The binder covered a largely hydrophobic surface on the head-tail adaptor protein of Aurantimonas coralicida. This surface was formed by the target's N-terminal segment and the helical stretch after it, and was bordered by strands and loops bearing polar and charged side chains.

Target sequence: MTIDFAGLLDAPAYEIFGVEAVLTPVGRLPLTLDVLNHIVEVEEAGDSGVVVPTVRPAVDLQLADLAPAGFGREDLVKAEVTFGGVRYRVLATAPTSNARELRLILIEDA

The starting design was a helical minibinder of 63 residues: LSEEKKEKLKKQALKIIDEIEKEDPNAFKGANTEKEKFNRLAEIFSKKGDVKFMYFREGLKEL

Folding the sequences together gives this model.
Amino acid sequence: MTIDFAGLLDAPAYEIFGVEAVLTPVGRLPLTLDVLNHIVEVEEAGDSGVVVPTVRPAVDLQLADLAPAGFGREDLVKAEVTFGGVRYRVLATAPTSNARELRLILIEDA
Amino acid sequence: LSEEKKEKLKKQALKIIDEIEKEDPNAFKGANTEKEKFNRLAEIFSKKGDVKFMYFREGLKEL
């Protein structure tokens, strides 16, 4: 099954299920965009070098939404993301199921 | 989901069903009502691991 998901699924998913977030890369002006909030399991090395699965909040965004601000993927590391009244920092970016979206792996900013 | 968002979801689900049927006319064989088609679409999405499919699947159950 081969369906063009950009117009049928991707953008509508953000419109229907997205939450409004404010993304502020280090030293840059804030950008407001819709993101898909979820939870990911990531493997993190502990002090002993043992890899341990860790559950972290994550958001997916559409790369096209970054274009007005001129943000690239590299600008997003350590960026601030605020949604739902909670402030987060970007620990890492990761690919999603397609090249048009990007995943931000988050930690709550204490 | 708000009623506005449910209506948007319903409209989008119908578009997706139409596109699937263009590629596979038998994809919804035996599903004669909108509800039956939405249930079948949710089954199709349950086989996919992307978060967007999870959101659509759960939303379709609310319709």

The binder's first helix lay along the target from M1 to F17. Its third helix set F53 and F56 against the same hydrophobic face, while binder K52 formed salt bridges with target D10 and E101. All structures and outcomes described here were computed rather than measured, and real binding may differ. Each step was made from, and compared with, the incumbent, the best design up to that point.

## Step 1: F53Y+Y55R

The predicted binding call for F53Y+Y55R was no change. Tyrosine at binder position 53 touched target F5 and L9, as phenylalanine had. Arginine at 55 lost target L36 but kept the contact with target F17 and the hydrogen bond to the backbone of target N37. The starting design remained the incumbent.

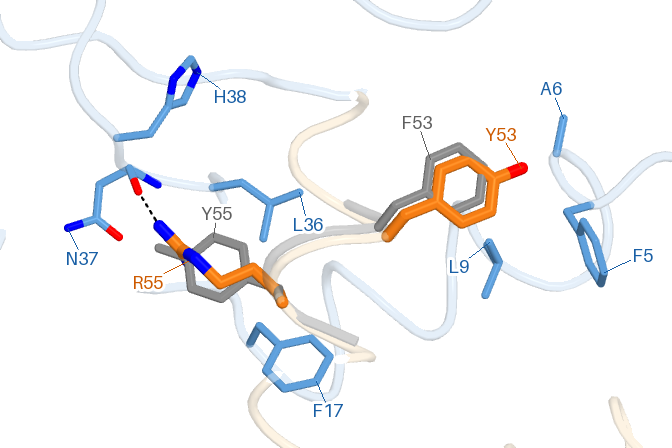
F53Y and Y55R near target F5, L9, F17, L36 and N37, with old side chains in gray, new ones in orange and target residues in blue. In every panel, a dashed line is a polar contact in that particular model; the text counts only contacts that most of the models share.

## Step 2: K8L

Swapping in K8L left an about equally good predicted binder. Leucine in the first helix still lay against target E15 and I16, but could not form the lysine's salt bridge to E15. That charge pair therefore seemed dispensable when the nonpolar contact was preserved. The swap was not kept.

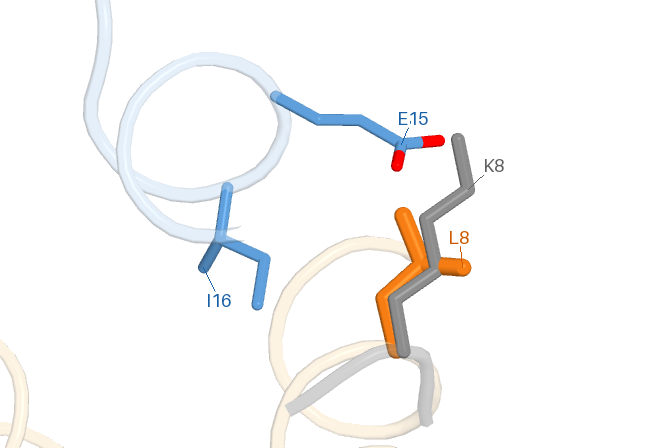
K8L beside target E15 and I16.

## Step 3: I16T+E23A

I16T+E23A improved predicted binding. In the first helix, binder I16 had only grazed target L8 and L9, whereas threonine settled against L8. Alanine at 23 kept the glutamate's contact with target I3 and added target M1. Binder Q12 also reached target L9, and binder K15 reached target L8.

Smaller side chains may have let the helix fit more closely, and removing a charge may have suited the hydrophobic N-terminus, but neither swap was tested alone. Both were carried forward in the new incumbent.

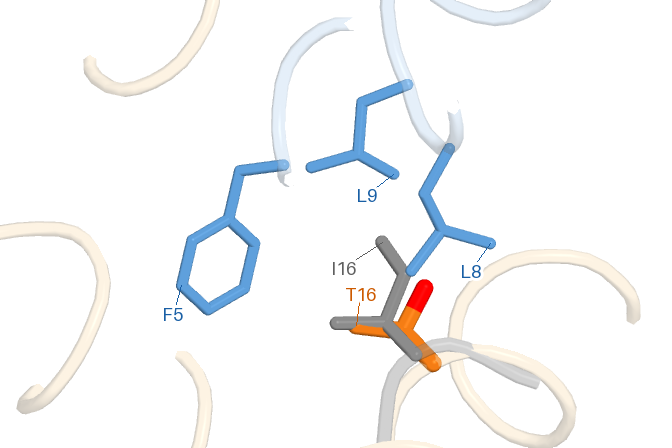
I16T with target F5, L8 and L9.

## Step 4: F45L

For F45L, the computed call was a loss. Binder F45, in the second helix, had spanned target F5 and L9, while leucine reached only F5. Binder K15 also came away from target L8. The broad aromatic ring probably filled this hydrophobic space better, and F45 was retained.

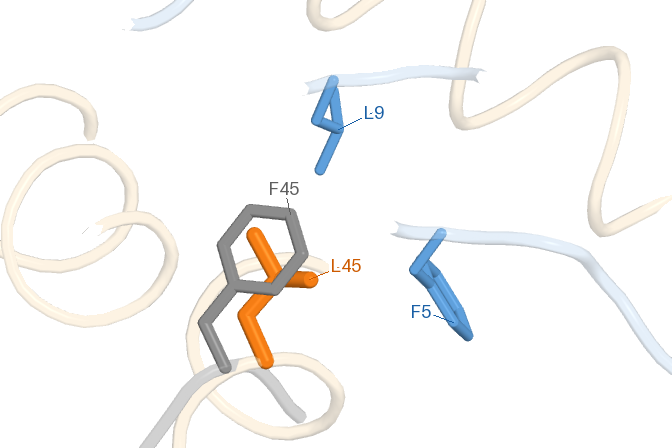
F45L next to target F5 and L9.

## Step 5: Y55R

Introducing Y55R alone left modelled binding about the same. In the third helix, arginine again gave up target L36 while holding target F17 and the backbone of target N37. Its long aliphatic stem and hydrogen-bonding tip apparently covered most of the tyrosine's role. The incumbent was unchanged.

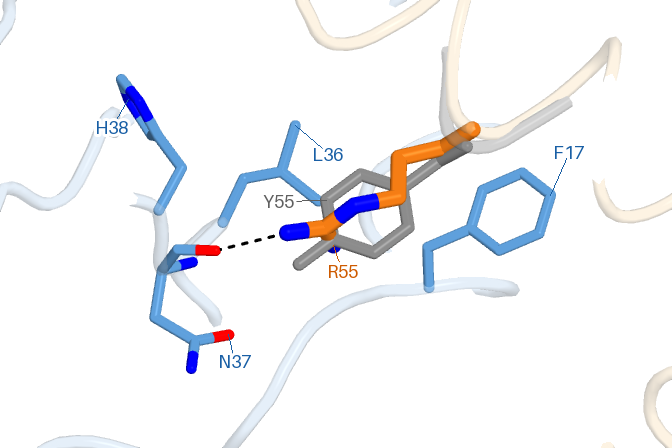
Y55R among target F17, L36, N37 and H38.

## Step 6: L9R+Q12K+A23Y+Y55Q

L9R+Q12K+A23Y+Y55Q weakened predicted binding. Binder R9 exchanged the leucine's contact with target F17 for hydrogen bonds to the backbone of target I16 and G18. Binder K12 lost the glutamine's hydrogen bond to target L8 and formed a salt bridge with target E15. Binder Y23 left target M1 and added F5 and L8, while binder Q55 moved from target F17 and L36 to N37 and H38.

The whole binder shifted, and its L1 and K5 lost their hold on target residues 15 to 17. The new polar contacts apparently did not compensate, although no single swap could be blamed. All four were dropped.

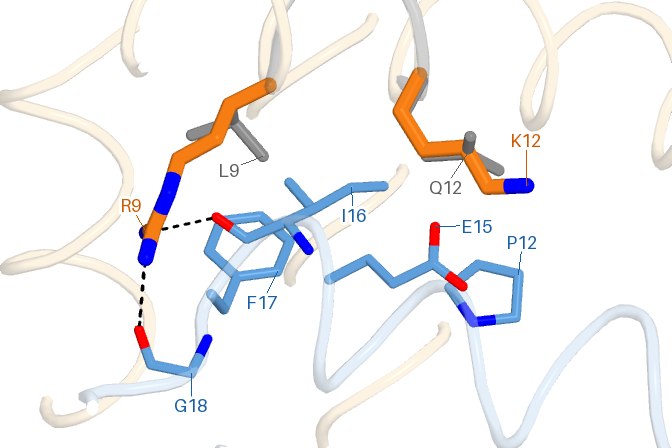
Q12K and L9R near target P12, E15, I16, F17 and G18, with the old binder laid onto the new pose.

## Step 7: T16W+K48H+F53R+F56W

The predicted call for T16W+K48H+F53R+F56W was a large loss. The four original residues had together covered target F5, L8, L9, P12, A13 and F17. The variant could not be placed on the target with confidence, so its contacts were unknown. Two bulky tryptophans and a charged arginine plausibly disrupted the hydrophobic center of the interface, and the set was discarded.

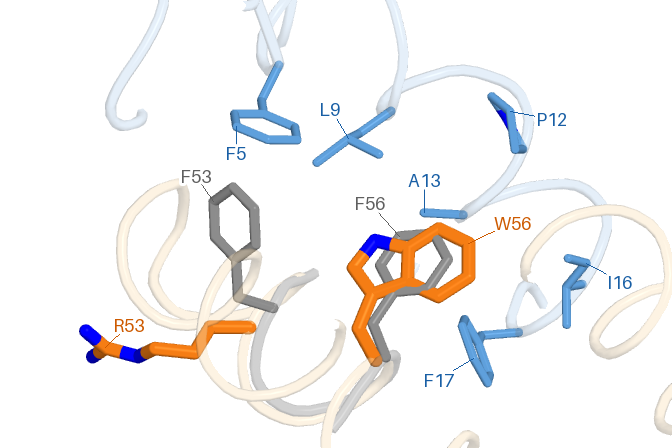
F56W and F53R with target F5, L9, P12, A13, I16 and F17.

## Step 8: K48V

Swapping in K48V gave a weaker predicted binder. Binder K48, in the second helix, had rested against target F5, whereas valine made no lasting contact with the target. Binder Q12 also lost target L9. Lysine's long hydrocarbon stem can pack against a ring, and valine was probably too short to do so here. The lysine stayed.

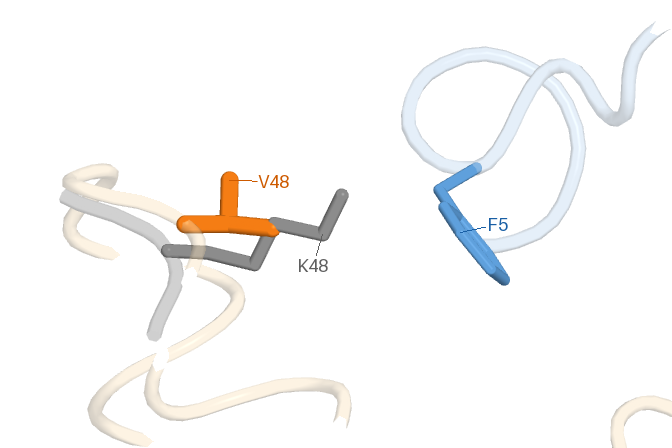
K48V and target F5.

## Step 9: T16F

T16F reduced modelled binding. Phenylalanine touched both target L8 and L9, where threonine had touched only L8, and binder K52 and F56 gained contacts too. Along the first helix, however, binder Q12, K15 and I20 lost target L9, L8 and F5, respectively. The ring may have won its contacts at its neighbors' expense, and it was not adopted.

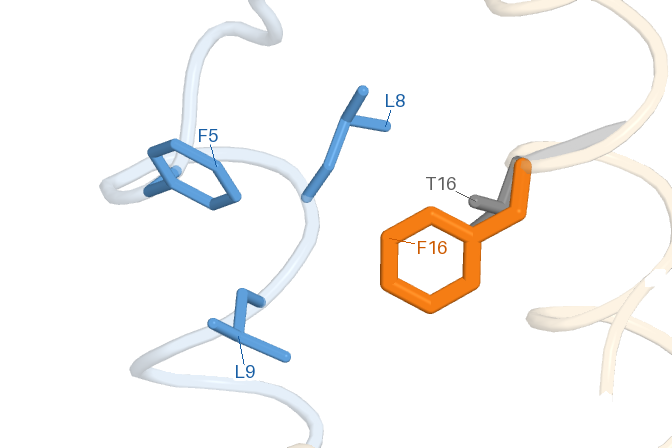
T16F beside target F5, L8 and L9.

## Step 10: L1F+I20M

The computed call for L1F+I20M was a loss. Phenylalanine at the binder's N-terminus added target I16 to the existing contact with target F17. Methionine at 20 met target I3 and F5, as isoleucine had. These contacts did not explain the decline, and neither swap was kept.

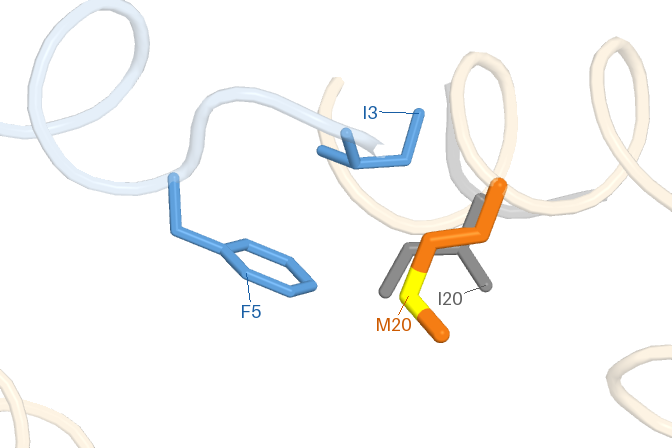
I20M with target I3 and F5.

## Step 11: K8Y+Y55T

Introducing K8Y+Y55T left the design a weaker binder in the prediction. Binder Y8 gained target P12 but gave up the salt bridge to target E15. Binder T55 kept target F17 while losing target L36 and the hydrogen bond to target N37. Binder K5 also lost its hydrogen bond to the backbone of target E15.

Since losing the salt bridge had been tolerated in step 2, the threonine's short reach or the tyrosine's bulk seemed the likelier cause. The incumbent stood.

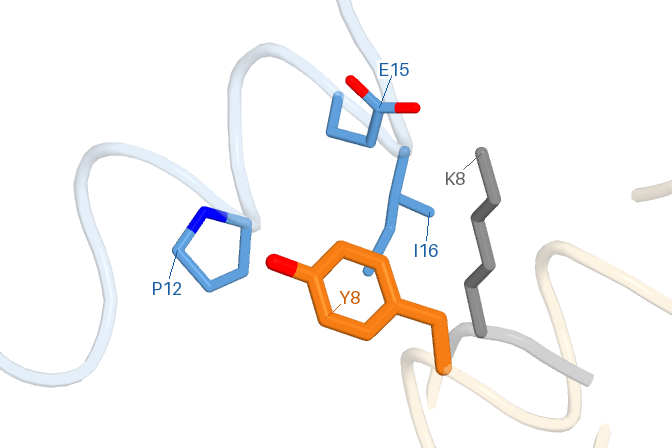
K8Y near target P12, E15 and I16.

## Step 12: K8P+T16V+F53V+F56Y

K8P+T16V+F53V+F56Y sharply weakened predicted binding. Binder P8 lost the salt bridge, and both it and binder V16 only brushed the target. Binder V53 no longer held target F5 and L9. Binder Y56 lost target P12 but added hydrogen bonds to the backbone of target L9 and A13.

Proline tends to disrupt helices, and valine at 53 removed a central ring. Either could have contributed, but their effects were not separated, and the variant was rejected.

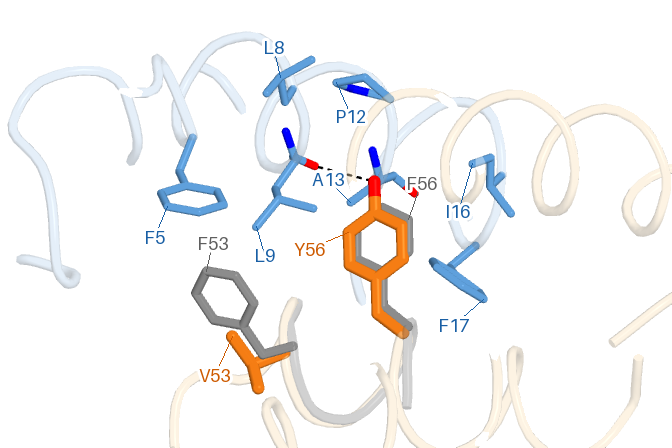
F56Y and F53V with target F5, L9, P12, A13 and F17.

## Step 13: F53Y

The predicted call for F53Y alone was a gain. Tyrosine in the third helix kept an aromatic ring against target F5 and L9, and the unchanged contacts did not reveal what the hydroxyl added. The same swap had brought no gain in step 1, where it came with Y55R and without I16T+E23A, so its value may have depended on context. This variant became the incumbent.

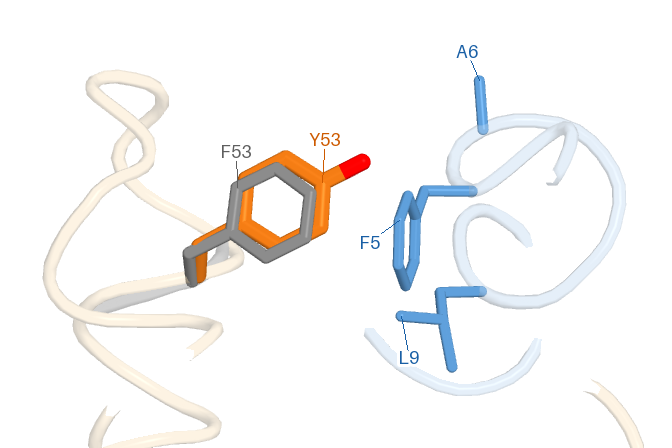
F53Y beside target F5, A6 and L9.

## Step 14: I20V+F45L

Swapping in I20V+F45L produced a much weaker predicted binder. Both smaller residues kept their partners, target I3 and F5 for binder V20 and target F5 and L9 for binder L45. Despite some new contacts elsewhere, binder K15 and T16 lost target L8, and binder Q12 lost target L9. Trimming two side chains around target F5 probably loosened the fit, consistent with step 4. The pair was dropped.

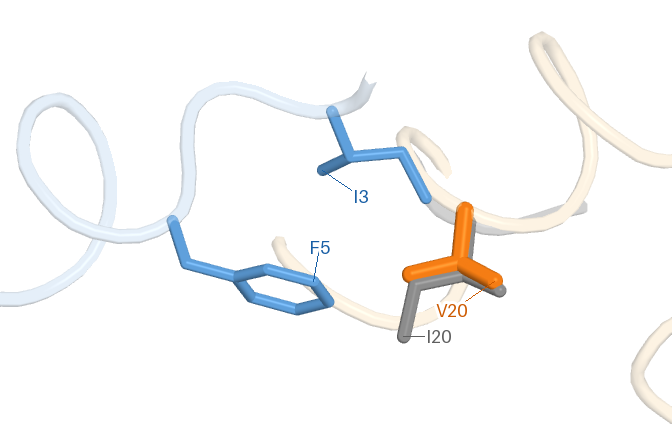
I20V next to target I3 and F5.

## Step 15: K6R+Q12T+E43D+Y55R

K6R+Q12T+E43D+Y55R improved computed binding. Binder positions 6 and 43 had no persistent target contact before or after. Binder T12 kept target P12 but lost target L9 and the hydrogen bond to target L8. Binder R55 again held target F17 and N37 without L36. Elsewhere, binder T16 moved from target L8 to F5, binder L9 lost target F17, and binder D50 gained a salt bridge with target R103.

That salt bridge may have helped, but the gain could not be assigned to one swap, and Y55R alone had been neutral earlier. All four entered the incumbent.

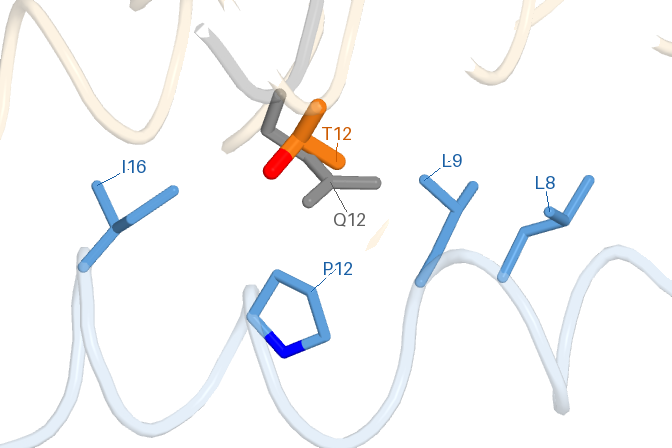
Q12T with target L8, L9, P12 and I16.

## Step 16: T16L

The modelled call for T16L was a large loss. Leucine kept the threonine's contact with target F5 and added target L8. However, binder F45 and Y53 both lost target F5, and the salt bridge from binder D50 to target R103 disappeared. As in step 9, a larger hydrophobic residue here seemed to displace other contacts, and threonine was retained.

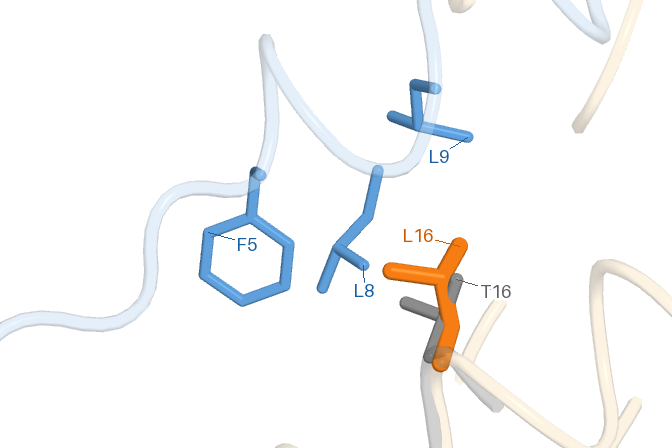
T16L near target F5, L8 and L9.

## The final design and what the target favored

The best design overall was the incumbent from step 15: LSEEKREKLKKTALKTIDEIEKADPNAFKGANTEKEKFNRLADIFSKKGDVKYMRFREGLKEL

It carried K6R+Q12T+I16T+E23A+E43D+F53Y+Y55R. It was predicted to bind far better than the starting design, and its interface was modelled with confidence.

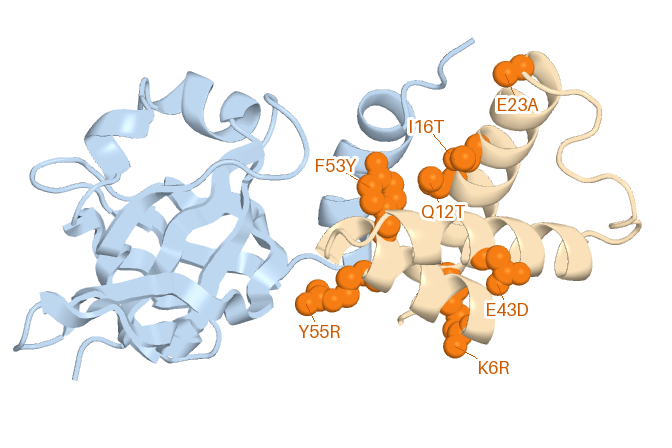
The final complex, with the target in pale blue, the binder in pale orange and side chains that differ from the start as orange spheres.

The predictions favored a binder that enclosed target F5 and L9, using aromatic rings at binder positions 45 and 53, isoleucine at 20 and a long lysine at 48. Tyrosine did best at 53, and binder F56 extended the hydrophobic cover to target P12, A13 and F17. Small residues were preferred in the adjoining part of the first helix, with threonine at 16 and alanine at 23, although these arrived together.

At the polar border, binder K52 paired with target D10 and E101, and binder D50 with target S97 and R103, though neither position was varied. Binder position 55 accepted tyrosine or arginine, both long enough to touch target F17 and hydrogen-bond to target N37. Position 8 accepted lysine or leucine.

The predictions disfavored leucine or phenylalanine at binder position 16, leucine at 45 and valine at 48. They also disfavored combinations that put proline in the first helix or removed the ring at 53. Overall, they favored preserving the shared fit around target F5, L8 and L9 over adding contacts at any one position.